The target is the nucleoid-associated protein MSI_00330 from Spirochaetales, or possibly one domain of it. Its binding site is mostly helical, mixing nonpolar side chains with polar and charged ones, and extends into loops near the C-terminus.

Target sequence: MNPFDILKNAGQIKQQGEKLQQELAQITAEGSSGGRMVTITLNGKFEMKGIKLDPICVDNRDVGMLEDLIVAAHKNAMDNIQEQIKERTSSLLGGLDLGALGL

The starting design is a helical minibinder of 83 residues: SPEEEELFNKVIFQIPIILLLLAYKAVKKAKDKKNLRRLERFLKDLEEKIGKIDFSDEAREELKEIIEEVREAMDETEEELNA

Folding the sequences together gives this model.
Amino acid sequence: MNPFDILKNAGQIKQQGEKLQQELAQITAEGSSGGRMVTITLNGKFEMKGIKLDPICVDNRDVGMLEDLIVAAHKNAMDNIQEQIKERTSSLLGGLDLGALGL
Amino acid sequence: SPEEEELFNKVIFQIPIILLLLAYKAVKKAKDKKNLRRLERFLKDLEEKIGKIDFSDEAREELKEIIEEVREAMDETEEELNA
């Protein structure tokens, strides 16, 4: 069966969307806070793939500071992964009339 | 890095396939010639952007086949609207 026989397969668009999600899952970016005290890695699906804590930031007397550092590192990782995706896709998507597609 | 570039090339390849499939669906639903000409302009613009990206020969052939299917659908739909 031709995998691009789109007239006969109502799920073709869904299948391609799942493949795109699979490819996005392989792209990663890091974000950090407090210098290098907390580092978080996200993928293109925005899933957290890892967190690294410098032992200097692990202090049971100030859990609030650690929580704030984690939130900040996650925001930085989110900004970075989104910018990577935007930068790499803009040459294809920039200027296209997506409204023509009914989107 | 070359590894990052290869990963993004896979993403870059999937996007035009999805856009072409969506264009095919939109062409089949087009109700008038104005809508069809807007889709034709979209397809032309997308083809130009695809032509500027250094896809592998295999990827280019795959995209070419899908584009031909979309253009065939456009011709059929135009004939139906002219009837």
């Amino acid at each position: 069966m031709n995998p691009f026989d789109i007239l006969k397969n109502a799920g073709q668009i869904k299948q391609q969307g799942e493949k795109l999600q699979q490819e996005l899952a392989q792209i990663t970016a890091e974000g950090s806070s407090g210098g290098r005290m907390v580092t978080i890695t996200l993928n293109g699906k925005f899933e957290m793939k890892g967190i690294k804590l410098d032992p200097i930031c692990v202090d049971n007397r100030d859990v609030g500071m650690l929580e704030d550092l984690i939130v900040a590192a996650h925001k930085n990782a989110m900004d970075n992964i989104q910018e990577q995706i935007k930068e790499r896709t803009s040459s294809l998507l920039g200027g296209l009339d997506l409204g023509a597609l009914g989107l | 890095s070359p590894e990052e570039e290869e990963l993004f090339n896979k993403v870059i390849f999937q996007i035009p396939i999805i856009l072409l499939l969506l264009a095919y669906k939109a062409v089949k639903k087009a109700k008038d010639k104005k809508n069809l000409r807007r889709l034709e302009r979209f397809l032309k613009d997308l083809e130009e952007k695809i032509g500027k990206i250094d896809f592998s020969d295999e990827a280019r052939e795959e995209l070419k086949e899908i584009i031909e299917e979309v253009r065939e659908a456009m011709d059929e739909t135009e004939e139906e609207l002219n009837a």

All structures here are computed, and the effect of each edit is inferred from a model's assessment of the interface rather than measured. Each design is made from the running best and compared with it, beginning with the starting design.

What happens with K10->Y/R38->I?

Prediction: The design underperforms badly in silico. Before the edits, K10 in binder helix 1 lies against target E23, while R38 in helix 2 forms a salt bridge with target D97 and touches G99 and A100. Afterward the binder cannot be placed reliably. Losing two positive charges near acidic residues may matter, but neither edit is tested alone.

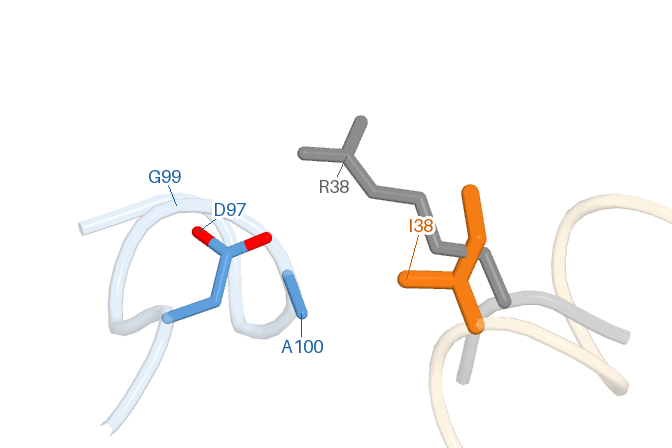
R38->I near target D97, G99 and A100, with the old side chain gray, the new one orange and target residues blue. These views use one predicted model apiece and draw its polar contacts as dashes; only those that persist from model to model count as bonds in the text.

How does I12->D/I15->L fare in helix 1?

Prediction: The pair is predicted to be strongly deleterious and is dropped. Binder I12 originally meets target T89, and binder I15 rests on target T89, L92 and L93. The edited complex is too uncertain to interpret. A carboxylate beside this largely nonpolar patch is plausibly costly, though leucine's different branching could contribute.

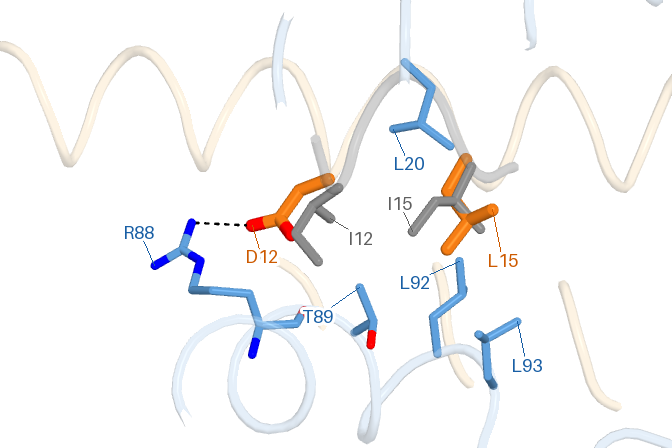
I12->D/I15->L near target L20, R88, T89, L92 and L93.

What does an aromatic ring do in L22->F?

Prediction: Predicted affinity is about the same, so leucine stays. This helix 1 position touches target I13 and L101, and phenylalanine also reaches L103. The ring seems to fit, but its extra reach brings no clear benefit.

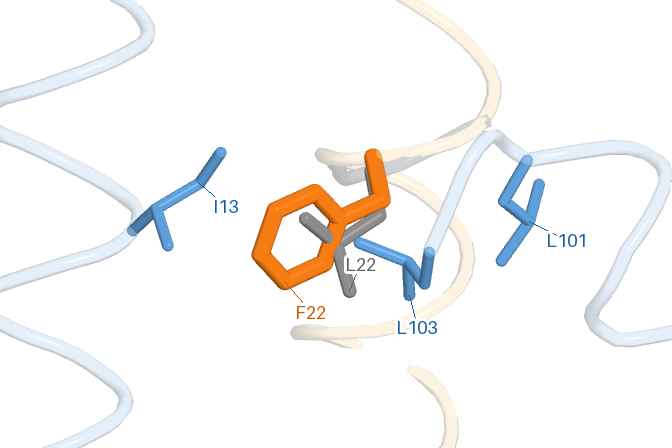
L22->F with target I13, L101 and L103.

What follows from shortening an acidic side chain with E5->D?

Prediction: The edit is predicted to be neutral and is not kept. Either acid, early in helix 1, forms a salt bridge with target R88, suggesting that the pairing tolerates both lengths. Binder I15 also picks up target L20.

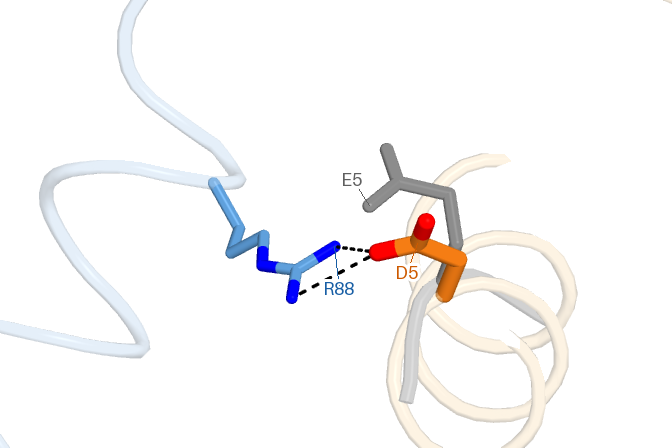
E5->D with target R88.

How does helix 2 respond to K49->H?

Prediction: The design matches the running best in silico without replacing it. Lysine lies on target L92 and L96 and hydrogen-bonds to the backbone of G94. Histidine keeps both leucine contacts and bonds instead to the target backbone at S91 and L92, apparently an even trade.

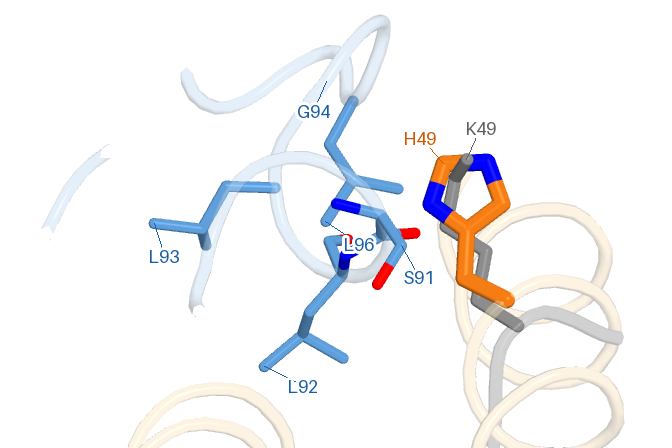
K49->H with target S91, L92, L93, G94 and L96.

What comes of Q14->R, midway along helix 1?

Prediction: Predicted affinity is much higher, and this design becomes the running best. Glutamine touches target K19 and L20. Arginine keeps those contacts and adds a hydrogen bond to target Q16 and a salt bridge with E23, lying against both. Its long stem and charged tip probably suit this mixed surface well enough to outweigh the nearby positive charge of target K19. Elsewhere, binder V11 gains target L20, and binder I66 gains target I6.

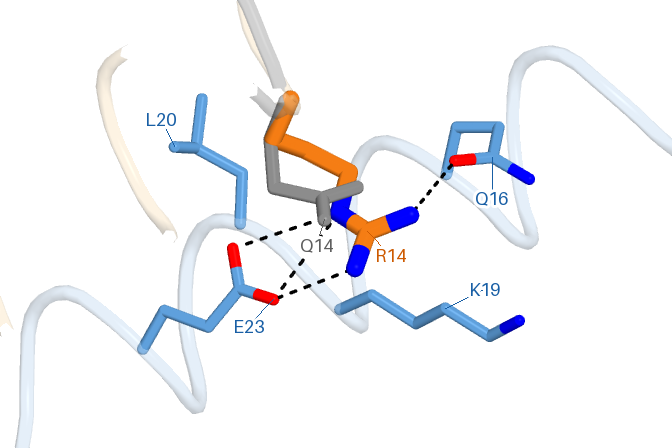
Q14->R with target Q16, K19, L20 and E23.

With R14 in place, what does L7->H/L22->A do?

Prediction: Together the edits are predicted to be neutral, and neither is kept. Binder L7 touches target Q26, while histidine also reaches I27 and hydrogen-bonds to E23. Alanine at 22 only grazes target I13 and L101. Binder E4 gains hydrogen bonds to target T28, but binder R14 loses its salt bridge, so gains and losses may cancel.

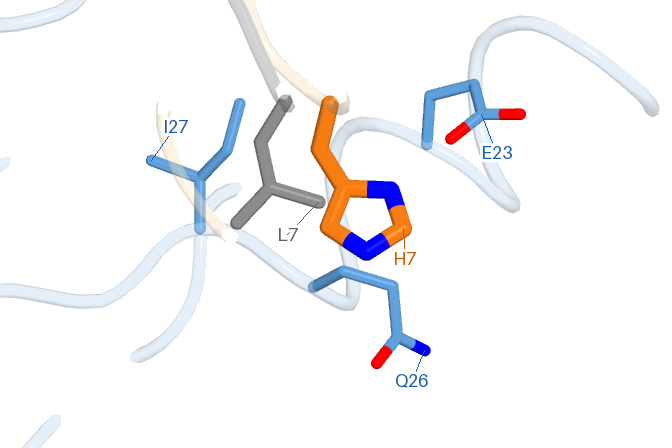
L7->H with target E23, Q26 and I27.

Where does K10->I/I17->L leave the design?

Prediction: It performs on a par with the running best in silico and is set aside. Isoleucine at 10 meets target E23 as lysine does, suggesting that the charge is dispensable here. Leucine at 17, also in helix 1, retains target Q16 and adds target I6.

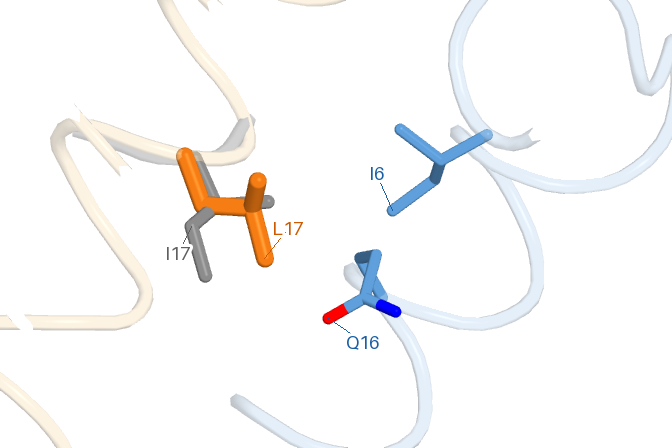
I17->L with target I6 and Q16.

What about F8->M/E69->L, in helices 1 and 3?

Prediction: Predicted affinity hardly moves, and the running best stands. Methionine covers the same target residues as phenylalanine: I27, Q84, I85 and R88. Binder position 69 exchanges target F4 for P3 while keeping target L7. Binder N9 and I12 now also engage target R88, without evident advantage.

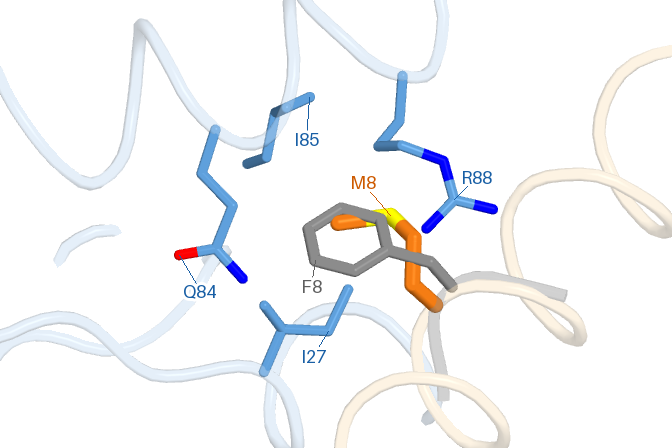
F8->M with target I27, Q84, I85 and R88.

What is the effect of R38->Q?

Prediction: This edit is predicted to be neutral, and arginine remains. Glutamine gives up the salt bridge with target D97 and the contact with G99, merely brushing A100, while binder F42 gains target L98. The bridge appears dispensable, so its loss alone probably does not explain the result for K10->Y/R38->I.

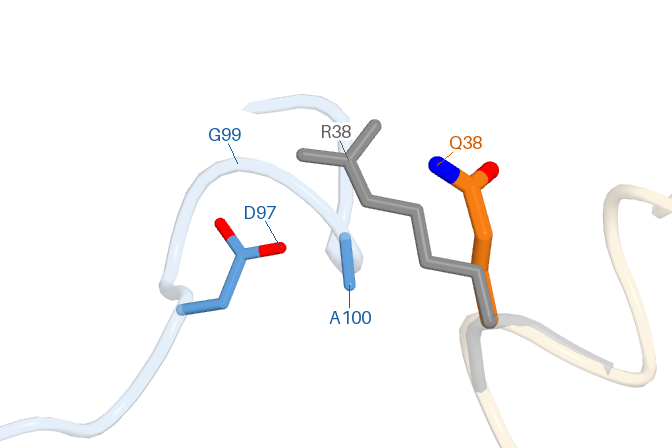
R38->Q with target D97, G99 and A100.

How does L21->Y fare, late in helix 1?

Prediction: The design ties with the running best in silico and is not adopted. Leucine touches target I6, L7, Q12, I13 and Q16. Tyrosine loses I6 and L7 but gains a backbone hydrogen bond with target N9, which may offset the lost nonpolar packing.

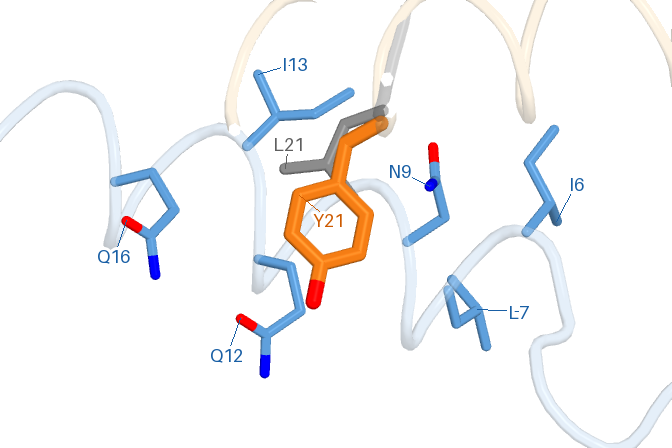
L21->Y with target I6, L7, N9, Q12, I13 and Q16.

What happens when K10->R exchanges one positive side chain for another?

Prediction: Predicted affinity is essentially unchanged, so lysine stays. Both residues rest against target E23. Unlike arginine at binder position 14, this one adds no salt bridge, a reminder that charge pairing depends on geometry.

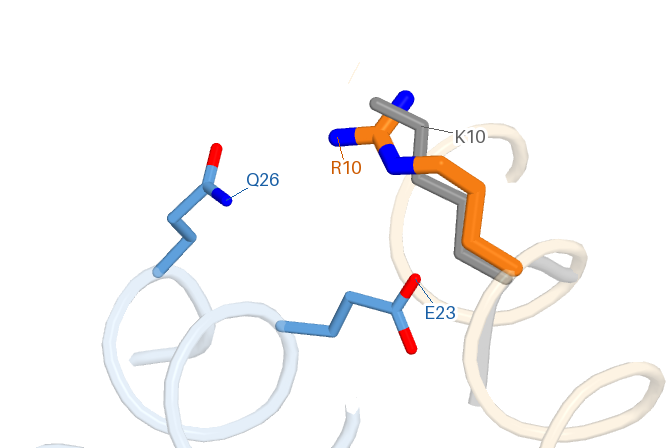
K10->R with target E23 and Q26.

What does F8->M/I12->L bring?

Prediction: The pair is predicted to be neutral and is left behind. Here methionine holds target I27 and R88 but loses Q84 and I85. Leucine at 12 keeps target T89 and adds R88. The packing seems to be redistributed without improving.

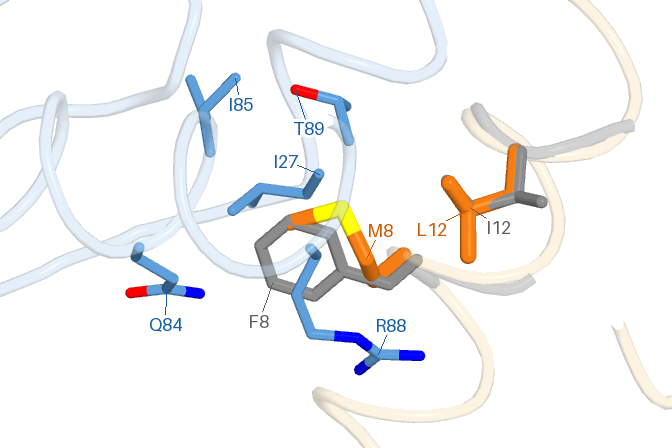
F8->M/I12->L with target I27, Q84, I85, R88 and T89.

How does R14->M compare?

Prediction: Predicted affinity is lower, and R14 is retained. Methionine still lies on target K19 and L20, but cannot reproduce the hydrogen bond to Q16 or the salt bridge with E23. Its contacts resemble those of the original glutamine, which suggests that arginine's advantage comes from its far-reaching charged tip.

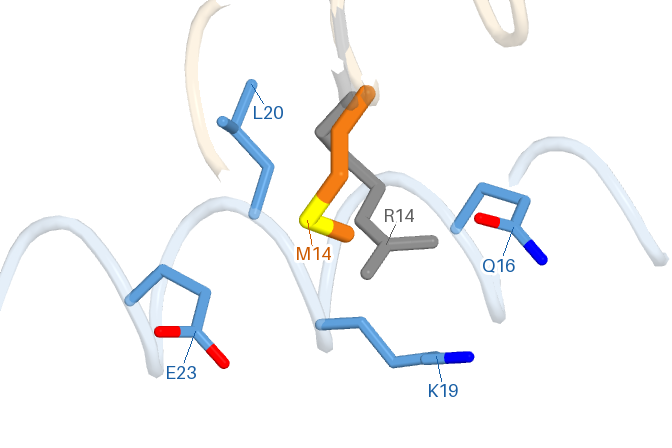
R14->M with target Q16, K19, L20 and E23.

What does F8->M do by itself?

Prediction: It is predicted to be neutral, leaving the running best unchanged. The flexible side chain preserves the ring's contacts with target I27, Q84, I85 and R88. Binder N9 and I12 gain target R88, while binder I15 loses target L93. An aromatic ring appears unnecessary here.

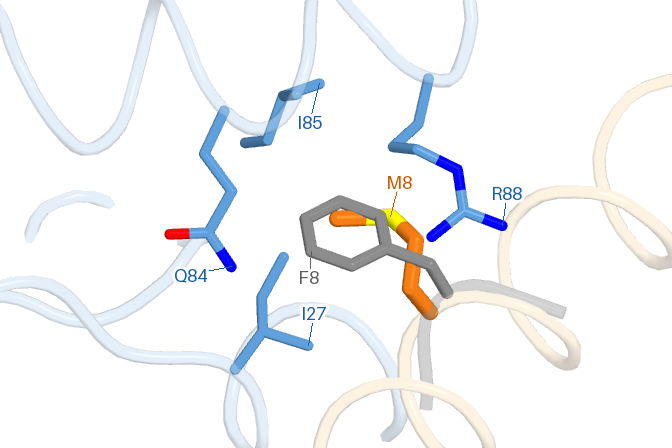
F8->M alone, with target I27, Q84, I85 and R88.

What results from L7->A/F8->M?

Prediction: The design outperforms the running best in silico and takes its place. Alanine still touches target Q26, and methionine keeps phenylalanine's partners. Binder N9 hydrogen-bonds to target R88, binder I12 shifts from target T89 to R88, and binder E4 gains a hydrogen bond to target T28.

Since F8->M alone is neutral, L7->A seems to make the difference, whether independently or together with methionine. A smaller residue may let the start of helix 1 settle better. The contacts do not establish this, because the bond to T28 also appears in the neutral L7->H/L22->A design.

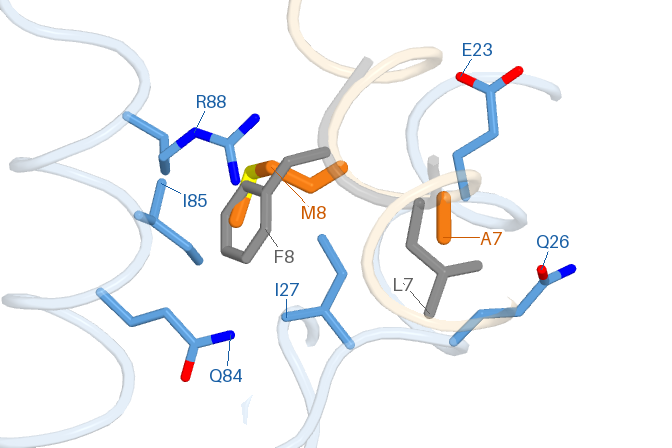
L7->A/F8->M with target E23, Q26, I27, Q84, I85 and R88.

On this background, how does I12->V/K25->L do?

Prediction: Predicted affinity stays level, and the edits are not carried forward. Valine touches target R88 just as isoleucine does. Late in helix 1, lysine at 25 only skims target I13, and leucine likewise skims I6 and I13, probably too lightly to matter.

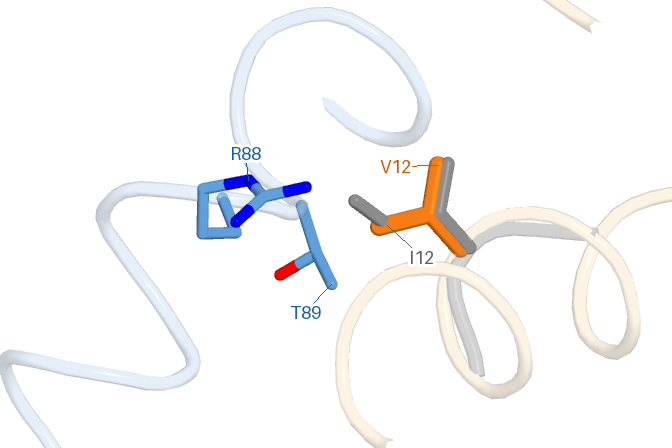
I12->V with target R88 and T89.

The best design overall carries L7->A/F8->M/Q14->R. It far outperforms the starting design in silico, and its interface is modelled with confidence.

Final sequence: SPEEEEAMNKVIFRIPIILLLLAYKAVKKAKDKKNLRRLERFLKDLEEKIGKIDFSDEAREELKEIIEEVREAMDETEEELNA

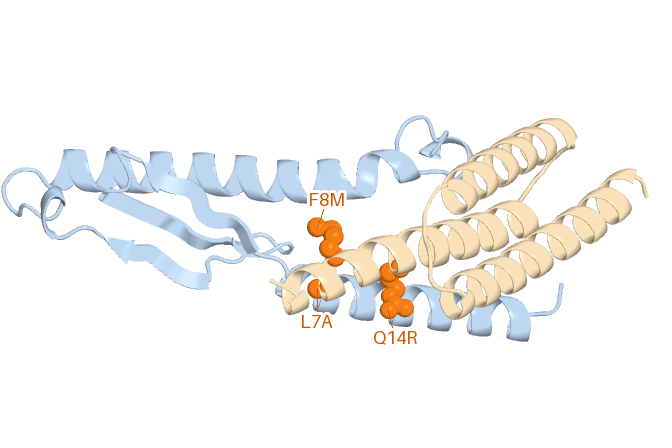
The final complex, with the target pale blue, the binder pale orange and the side chains changed by L7->A/F8->M/Q14->R as orange spheres.

The predictions favor a binder whose first helix carries most of the interface. The clearest preference is arginine at binder position 14, reaching target Q16 and E23. Alanine at 7 combined with methionine at 8 is also favored, beside target Q26, I27 and I85. Around them, binder E4 bonds to target T28, while an acid at binder position 5 and binder N9 engage target R88.

Nonpolar side chains supply much of the remaining modelled contact. Binder V11 and I18 cover target L20, binder I15 and P16 meet target L92, and binder L21 and L22 meet target I13. From helix 2, F42 and L46 lie on target L96. Several of these positions are never edited, so their importance is inferred from contacts alone.

Binder positions 10, 17, 21, 22, 38 and 49 each tolerate at least one alternative, and extra contacts there bring no clear predicted gain. The predictions argue against glutamine or methionine at 14 and against the pairs K10->Y/R38->I and I12->D/I15->L. Keeping position 12 aliphatic, as isoleucine, leucine or valine, looks the safer choice.